Nanobody variants against the Actinoplanes ADP-ribose pyrophosphatase YjhB

Target, YjhB (NUDIX family): MTLGDFWTHLPTKLVGAGALLTDDAGRFLVVEPTYKDNWEIPGGVVEAGESPRTGVQRELLEELGLVVPVTDLLVIDWSPPRPDQPGRPDGLMLVFDAGVLPAEQAERITLPADELKSHRWCTGAEAATLLSPPLARRMTAAQRARAAGHPLYLEGGL

Starting nanobody (VHH, numbered sequentially rather than by an antibody scheme): EVQLLESGGGEVQPGGSLRLSCAASGFTFSDYSLSWYRQAPGKQREWVSTITSGGNTLYAESVKGRFTISRDNAKNTLYLQMSSLRAEDTAVYYCASRRGPPFSMFERANMYWGQGTLVTVKP

A model of the two together, with the target as the first chain:
């Protein structure tokens, strides 16, 4: 076994990265997919060779059409395997601070039309009606982490 | 049908330059973000660079300052200008176009991929 073979045989986890991106009123951005009822935050899977910070910046570029600076880590949330979705790995879901998007830049958001219907700036209460419960809890924690100035660790959004 | 066809790969000495092209068809090219990815032997495919429909760009840290992504919407062509090439840049380079569901932290975009073009930087 080569050193390369050793590394490829170690256990892995999915790493996802998303953004807390807010407006001047402190509402955060959610996006409406074309294909399902639950809304999402901007983000996605961190690719091989890519840091989680770079991954979320790339997803923001691809989903919103904008170069958005990303700073502090706010949340690490371990997402357990789901019995109703066999083959879906457990993962570490990271939320980064993308700061406040100025209104001028918000007007330039360009969604991939065949993937997203719309976007919306939500309070935590509004987002709780749109996001899945684990994601809503994760975003509540992200807002608390920003206010407190330190990251929070969660499991299953708790 | 979405088709992506890469060209421009080859062998080059360290420090050399190559320009990759990706001819695209089957969609309205100017409306979409386009990306380059690469896969070295025995490695996972990794992201290199993305350019949006509006011309905004982002680069993987490993290629910043050495690679330039660009697009020509009139020719439906994506480019990657590579300079200051190193042995670790040896890989098959893929053109990619993002389609499908937007993405939470659990999901990846559907990607249409080209067949790839090999870049070999001699030791």
């Amino acid at each position: 076994m080569t050193l390369g073979d050793f590394w490829t045989h170690l256990p892995t986890k999915l790493v996802g990265a998303g953004a807390l991106l807010t407006d001047d009123a402190g509402r955060f951005l959610v996006v409406e997919p074309t294909y399902k009822d639950n809304w999402e935050i901007p983000g996605g899977v961190v690719e091989a060779g890519e840091s989680p910070r770079t991954g979320v910046q790339r997803e923001l570029l691809e989903e919103l059409g904008l170069v958005v600076p990303v700073t502090d880590l706010l949340v690490i949330d371990w997402s357990p395997p789901r019995p109703d979705q066999p083959g879906r790995p457990d993962g570490l879901m990271l939320v980064f601070d993308a700061g406040v998007l100025p209104a001028e830049q918000a007007e330039r958001i360009t969604l991939p039309a065949d993937e997203l219907k719309s976007h919306r700036w939500c309070t935590g209460a509004e987002a709780a009606t749109l996001l899945s419960p684990p994601l809503a809890r994760r975003m509540t924690a992200a807002q608390r982490a920003r206010a407190a100035g330190h990251p929070l660790y969660l499991e299953g959004g708790l | 049908e979405v088709q992506l066809l890469e060209s421009g790969g080859g062998e080059v000495q360290p420090g050399g330059s190559l320009r990759l092209s990706c001819a695209a068809s089957g969609f309205t090219f100017s409306d979409y973000s386009l990306s380059w990815y690469r896969q070295a032997p025995g490695k996972q495919r990794e992201w290199v660079s993305t350019i949006t429909s509006g011309g905004n760009t982002l680069y993987a840290e490993s290629v910043k300052g050495r690679f330039t992504i660009s697009r020509d919407n009139a020719k439906n062509t994506l480019y990657l200008q590579m300079s200051s090439l190193r042995a670790e840049d040896t890989a098959v380079y893929y053109c990619a176009s993002r389609r499908g569901p937007p993405f939470s932290m659990f999901e990846r975009a559907n990607m249409y991929w080209g067949q790839g073009t090999l870049v070999t930087v001699k030791p």

All structures and effects described here came from computation, and none was measured in an experiment.

1. The first mutant combined p.Leu58Tyr + p.Arg99Thr + p.Phe103Leu + p.Arg108His. In the starting nanobody, which served as the reference, Leu58 lay against target Gln57 and Arg58, while Arg108 touched target Val45 and formed a salt bridge with target Glu47. Binder Arg99 and Phe103 made only marginal contact. Predicted affinity fell sharply. No reliable binding arrangement emerged, so the loss could not be traced to any one replacement.

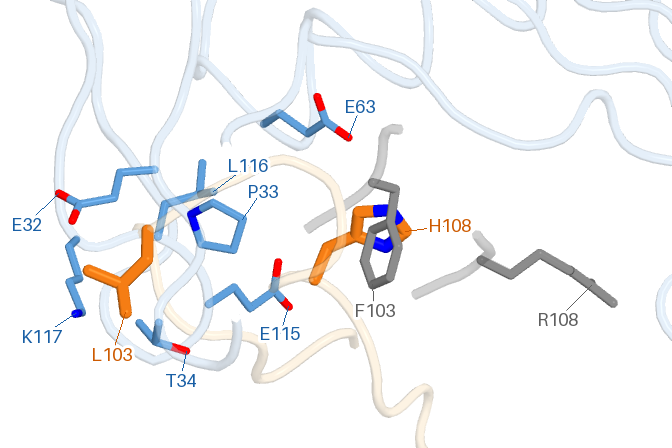
The replacements p.Phe103Leu + p.Arg108His are overlaid on the reference pose near target Pro33, Glu63 and Glu115, with old side chains gray, new ones orange and target residues blue. Dashes in these pictures mark polar contacts in a single prediction; the discussion ignores those that don't recur across predictions.

2. In CDR3, p.Phe103Pro + p.Met105Ile replaced a phenylalanine that grazed the target and a methionine seated in a largely nonpolar pocket, lined by target residues including Gly16, Ala17, Gly18, Ile41 and Met93. The mutant ranked higher and became the reference. Pro103 had no lasting contact, and Ile105 lay against target Lys36, outside the pocket. These contacts did not explain the gain, although proline may have stiffened the loop.

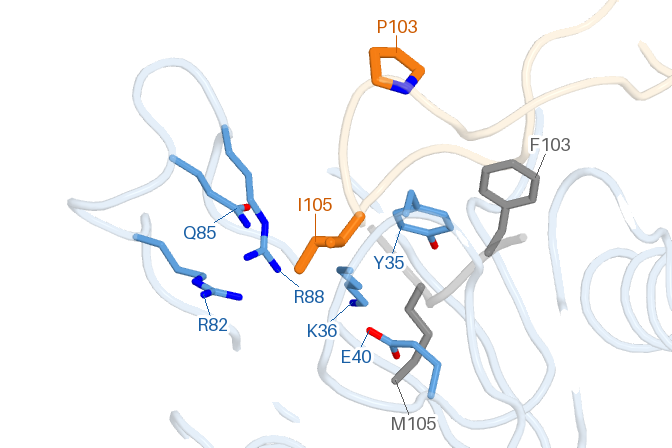
Target Tyr35, Lys36 and Glu40 appear beside p.Phe103Pro + p.Met105Ile, with the old binder overlaid on the new pose.

3. With p.Leu58Gln + p.Ala109Tyr, the binder exchanged the leucine resting on target Gln57 and Arg58 and an alanine that just reached target Glu115. Predicted affinity was far lower, and the complex could not be modelled with confidence. Lost nonpolar packing at binder position 58 and crowding at 109 were both plausible causes.

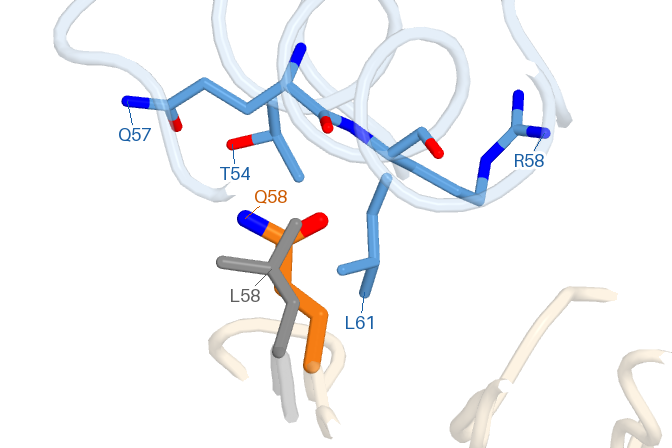
The site of p.Leu58Gln is shown with target Thr54, Gln57, Arg58 and Leu61.

4. The single replacement p.Ile105Phe altered the residue lying against target Lys36. This mutant ranked lower. Phe105 reached target Gly16, Ala17 and Met93, so simply touching the pocket was not enough. A broad, rigid ring may have suited its shape poorly.

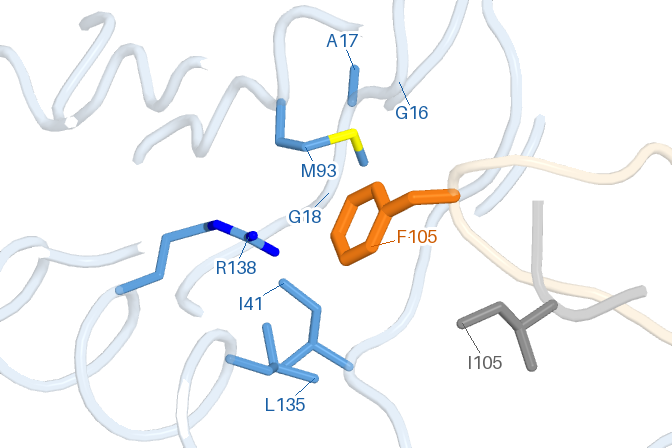
Target Gly16, Ala17 and Met93 are drawn around p.Ile105Phe, with the old binder overlaid on the new pose.

5. The pair p.Thr52Trp + p.Ala109Arg enlarged a CDR2 threonine touching target Leu61 and the alanine near target Glu115. Predicted affinity fell. Trp52 contacted target Leu61, Gly65 and Thr110, and Arg109 formed a salt bridge with target Glu115. The added contacts did not account for the decline, which might have reflected the cost of accommodating bulkier side chains.

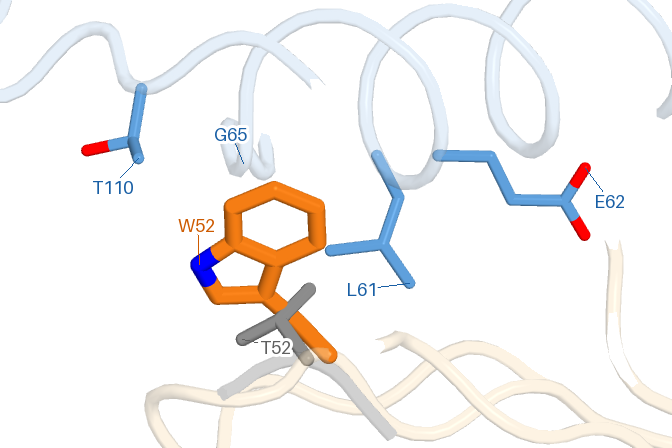
The replacement p.Thr52Trp is shown beside target Leu61, Gly65 and Thr110.

6. Next came p.Ser33Val + p.Thr52Ser + p.Ile105Met + p.Phe106Tyr. Binder Ser33 had no consistent partner, Thr52 touched target Leu61, Ile105 touched target Lys36, and Phe106 sat among target Leu14, Arg88 and Met93. Predicted affinity rose, and all four replacements entered the reference. Val33 met target Glu62, Ser52 touched target Leu61 and Gly65, and Met105 returned to the pocket. Tyr106 kept the ring's packing and added hydrogen bonds to the backbone of target Pro89 and Gly91, while binder Glu107 gained a backbone hydrogen bond with target Val45. A flexible pocket residue and a new hydroxyl probably helped, but their contributions were not separated.

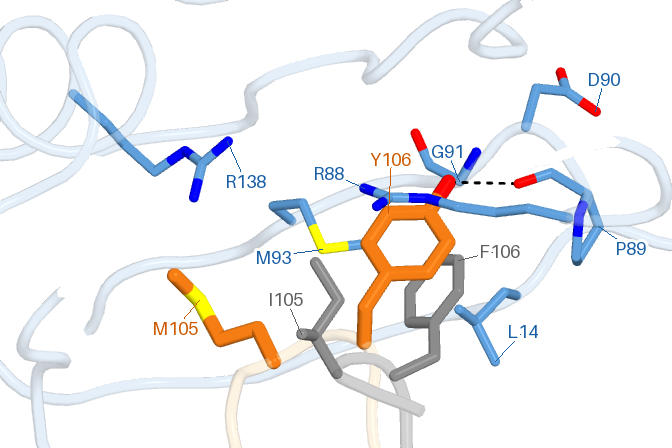
Target Leu14, Pro89, Gly91 and Met93 appear with p.Ile105Met + p.Phe106Tyr, the old binder being overlaid on the new pose.

7. In p.Arg99Asn + p.Arg108Trp, both old residues formed salt bridges, Arg99 with target Asp114 and Arg108 with target Glu47. The mutant ranked far lower. Asn99 made no stable contact, and Trp108 kept only the packing against target Val45. Binder Tyr106 and Glu107 also lost contacts. Removing positive charge opposite acidic target residues was a likely cause.

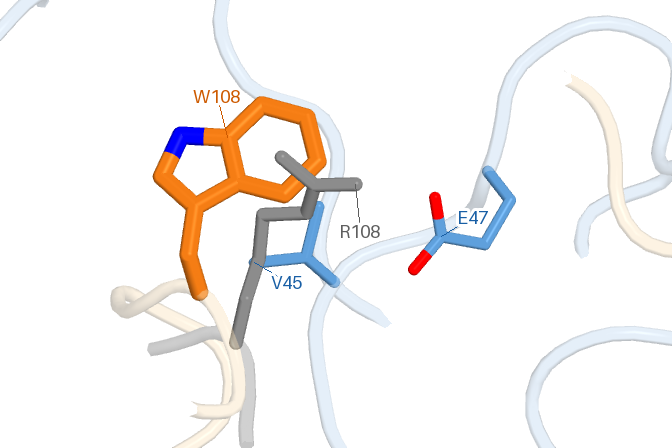
The site of p.Arg108Trp is shown with target Val45 and Glu47.

8. The mutant p.Thr50Trp + p.Glu107His changed two polar residues. Binder Thr50 lay against target Leu61 and hydrogen-bonded to target Glu62, while Glu107 paired with target Lys36 and hydrogen-bonded to target Tyr35 and Val45. A steep fall in predicted affinity followed, with no dependable pose. Tryptophan may have been too large beside the target helix, and histidine lacked the negative charge suited to the lysine.

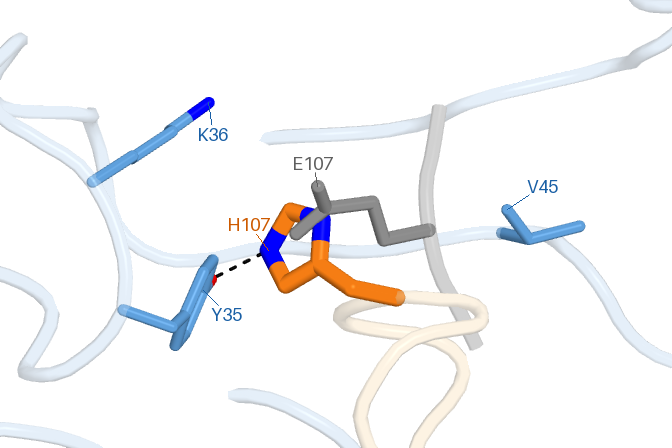
Target Tyr35, Lys36 and Val45 are drawn around p.Glu107His.

9. On its own, p.Ser104Gln lengthened a CDR3 serine that skimmed target Lys36, Glu40 and Gly43 through Val45. Predicted affinity was lower. Gln104 only brushed target Tyr35 and Gln85, and the binder shifted, costing Thr50 its packing against target Glu62 and Met105 part of its pocket contact. The longer side chain apparently disturbed the seating, though it was unclear whether this caused the decline.

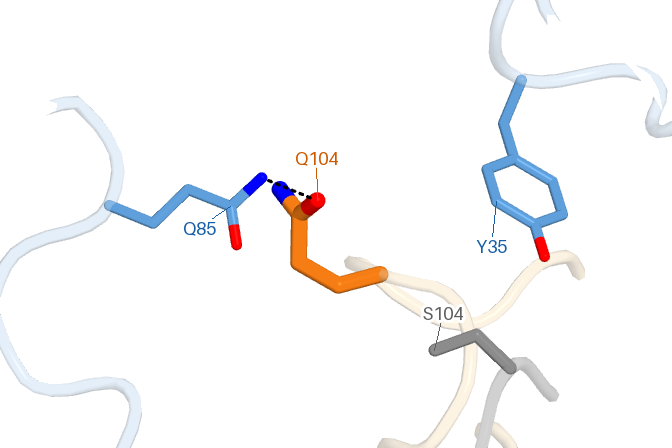
The replacement p.Ser104Gln appears near target Tyr35 and Gln85, with the old binder overlaid on the new pose.

10. The pair p.Arg99His + p.Ser104Tyr replaced the same serine and the arginine bridging to target Asp114. Predicted affinity was essentially unchanged, and the reference was kept. His99 lost the salt bridge, Tyr104 found no regular partner, and the pose shifted, loosening binder Thr50 and Met105. A new hydrogen bond from the backbone of binder Gly100 to target Asp114 may have compensated. The Arg99 bridge thus appeared dispensable.

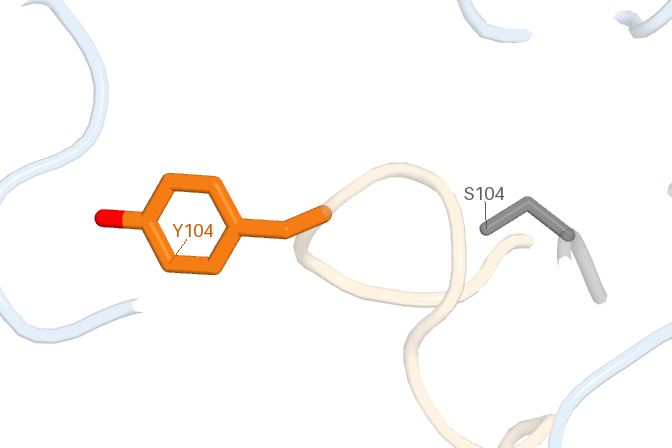
The old binder is overlaid on the new pose at p.Ser104Tyr, with no target residue close enough to draw.

11. In p.Ser52Arg + p.Met105Ile, the serine had touched target Leu61 and Gly65, and the methionine had occupied the pocket. This mutant ranked much lower and could not be placed reliably on the target. Since Ile105 had been tolerated in mutant 2, crowding by Arg52 was a reasonable suspect, although isoleucine might have behaved differently in this background.

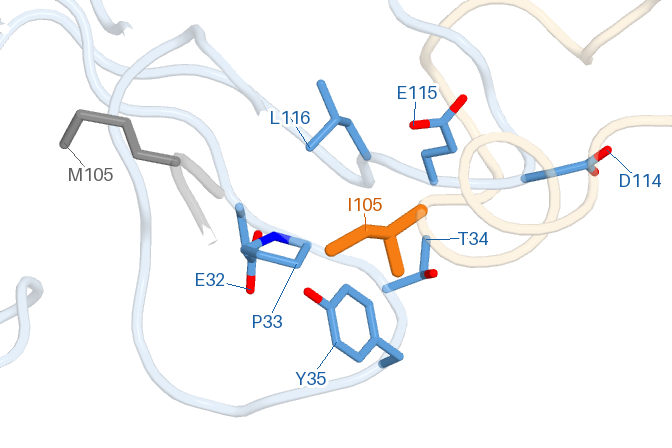
The replacement p.Met105Ile is overlaid on the reference pose, with target Pro33, Tyr35 and Glu115 drawn.

12. Two small CDR3 residues changed in p.Gly100His + p.Ser104Arg, the glycine lying loosely by target Asp114 and Glu115 and the serine near target Lys36. Predicted affinity fell substantially. His100 packed against both acidic residues and hydrogen-bonded to the backbone of target Asp114, but Arg104 brought a positive charge close to target Lys36. Binder Thr50, Met105 and Tyr106 each lost packing, so repulsion and loop distortion may both have contributed.

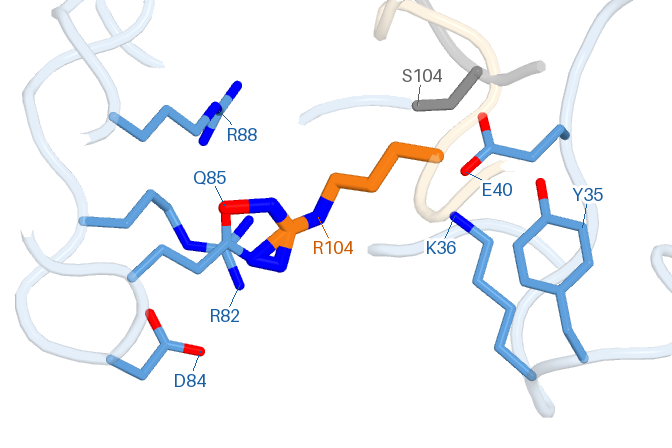
The site of p.Ser104Arg is shown with target Tyr35, Lys36, Glu40 and Arg88.

13. The replacement p.Arg108Tyr changed only the arginine that touched target Val45 and paired with target Glu47. Predicted affinity was much lower. Tyr108 retained the valine contact without the salt bridge, and binder Tyr106 and Glu107 each lost a hydrogen bond to the target backbone. As with tryptophan in mutant 7, aromatic packing seemed a poor substitute for a charge pair that may also have steadied the neighboring loop.

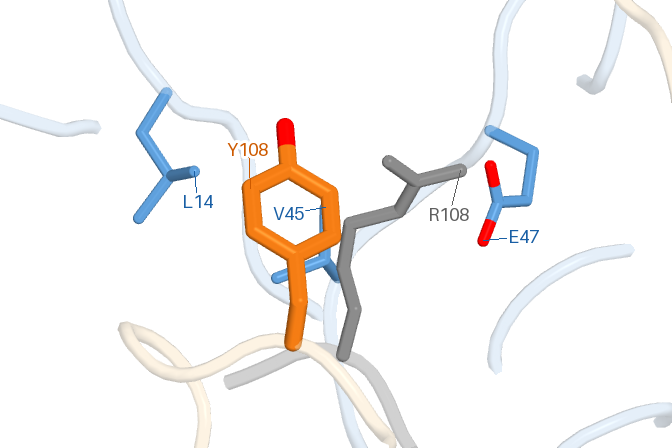
Target Leu14, Val45 and Glu47 are drawn around p.Arg108Tyr.

14. With p.Leu58Val + p.Pro102Leu, the affected residues were the leucine on target Gln57 and Arg58 and a proline against target Tyr35. The mutant ranked lower. Val58 touched target Arg58 and Leu61, Leu102 reached target Val31, Glu63, Glu115 and Leu116, and binder Tyr32 lost a hydrogen bond to target Asp114. The contacts gave no clear explanation, but losing proline's rigidity could have offset the extra packing.

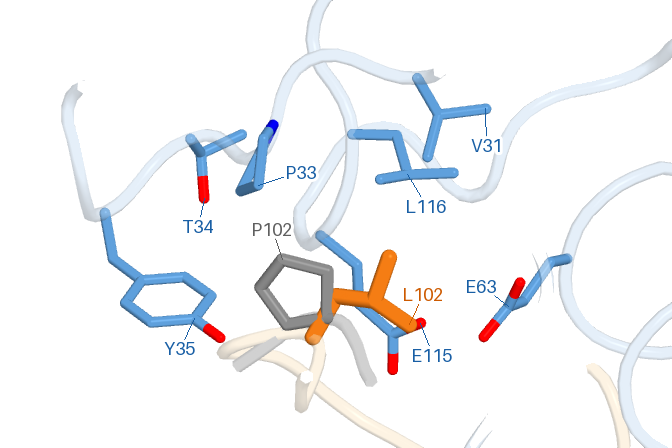
The replacement p.Pro102Leu is shown among target Val31, Tyr35, Glu63, Glu115 and Leu116.

15. This mutant carried p.Tyr32His + p.Val33Ile + p.Arg98Lys + p.Glu107Tyr. Binder Tyr32 had contacted target Asp114, Val33 target Glu62, and Glu107 target Tyr35, Lys36 and Val45. Arg98 had bridged to target Glu59, Glu62, Glu63 and Glu115. Predicted affinity fell. Ile33 kept its contact, but His32 and Tyr107 hardly reached the target, and Lys98 missed target Glu63. Lysine probably spanned the acidic cluster less well than arginine's broad guanidinium group, though the other lost polar contacts could have mattered as much.

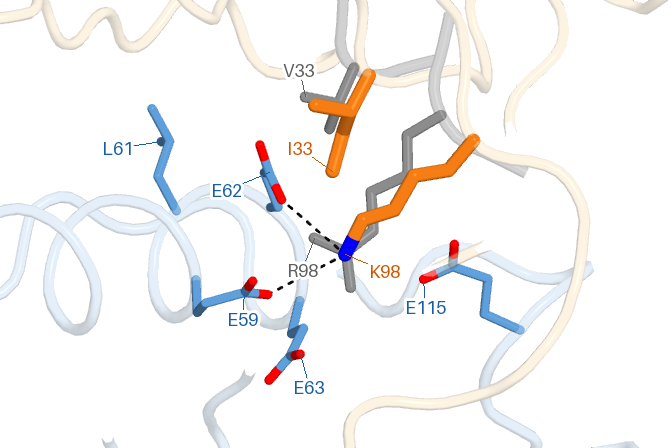
Target Glu59, Glu62, Glu63 and Glu115 appear with p.Val33Ile + p.Arg98Lys.

16. In CDR2, p.Thr57Tyr replaced a threonine at the fringe of target Leu61 and Val67. Predicted affinity was higher, and this mutant became the reference. Tyr57 itself remained peripheral. Its neighbor Leu58 traded target Arg58 for target Leu61 and Val67, while binder Ser52 lost target Leu61. The benefit was probably indirect, arising from a more hydrophobic seat for Leu58.

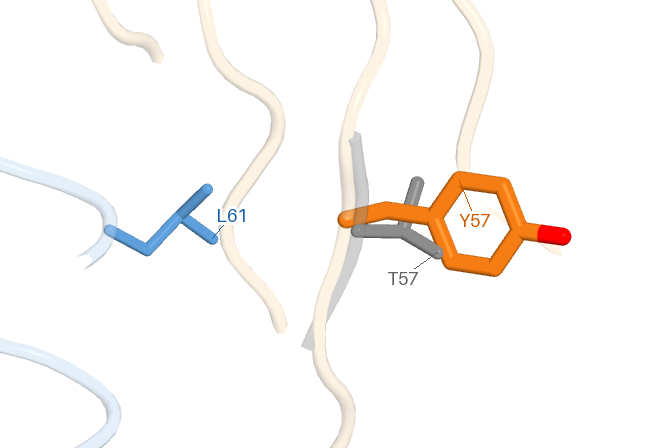
The site of p.Thr57Tyr is shown beside target Leu61.

17. The pair p.Pro103Asp + p.Arg108Pro replaced a proline now resting on target Leu116 and the arginine engaging target Val45 and Glu47. The mutant ranked lower. Both new residues made only glancing contact, and binder Met105 withdrew from target Gly16, Ala17 and Gly18. The missing salt bridge and a reshaped loop were likely contributors.

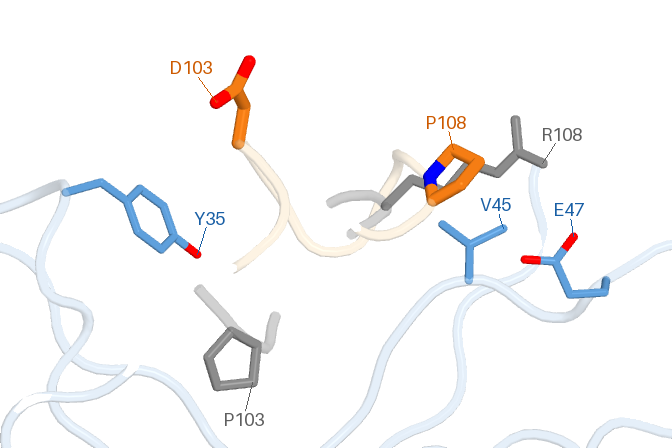
Target Tyr35, Val45 and Glu47 appear with p.Pro103Asp + p.Arg108Pro, the old binder being overlaid on the new pose.

18. The combination p.Ser52Asn + p.Asn56Phe + p.Arg99Trp + p.Arg108Ala spanned CDR2 and CDR3. Binder Ser52 had touched target Gly65, and Asn56 had hydrogen-bonded to that glycine's backbone while touching target Val67. Arg99 had been peripheral, and Arg108 had paired with target Glu47. Predicted affinity fell steeply. Asn52, Phe56 and Ala108 contacted target Leu61, Val67 and Val45 respectively, and Trp99 stayed marginal. The lost hydrogen bond and salt bridge probably outweighed this packing.

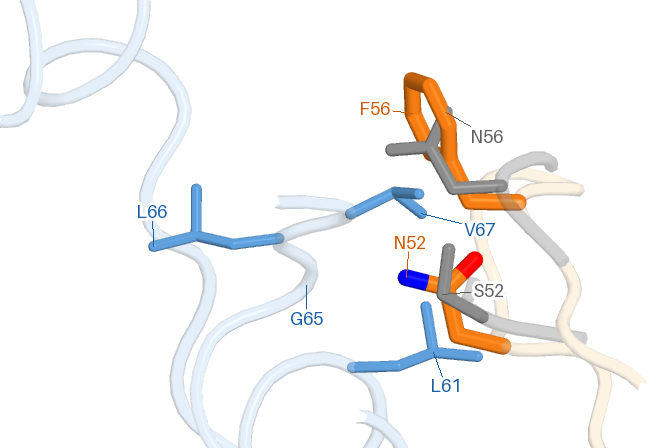
Target Leu61, Gly65, Leu66 and Val67 are drawn around p.Ser52Asn + p.Asn56Phe.

The best design overall was mutant 16, which carried p.Ser33Val + p.Thr52Ser + p.Thr57Tyr + p.Phe103Pro + p.Phe106Tyr. It ranked far higher than the start, and its interface was predicted with confidence.

Final sequence: EVQLLESGGGEVQPGGSLRLSCAASGFTFSDYVLSWYRQAPGKQREWVSTISSGGNYLYAESVKGRFTISRDNAKNTLYLQMSSLRAEDTAVYYCASRRGPPPSMYERANMYWGQGTLVTVKP

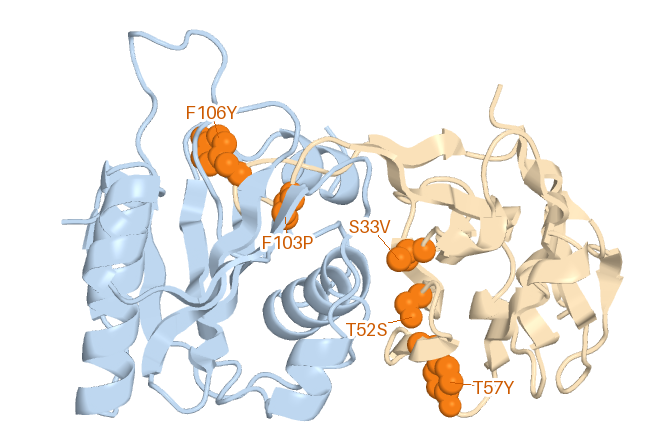
The whole final complex is shown with the target pale blue, the binder pale orange and side chains that differ from the start as orange spheres.

The predictions favored a binder whose CDR3 matched the target's charges: Arg98 at the cluster of target Glu59, Glu62, Glu63 and Glu115, Glu107 opposite target Lys36, and Arg108 opposite target Glu47. Of these, only Arg108 was tested alone, and every mutant lacking it ranked lower. The preferred loop also placed a flexible Met105 in the pocket by target Ile41 and Met93, used Tyr106 for both packing and hydrogen bonding, and held prolines at positions 101 to 103.

Along the target helix bearing Leu61 and Glu62 and the loop after it, the predictions favored compact binder residues at 33, 50 and 52, a hydrogen-bonding Asn56, and a nonpolar Leu58 beside Tyr57. They disfavored phenylalanine at binder position 105, glutamine at 104 and loss of the charge at 108. On the weaker evidence of combined replacements, they also disfavored bulky side chains at 50 or 52 and a positive charge next to target Lys36.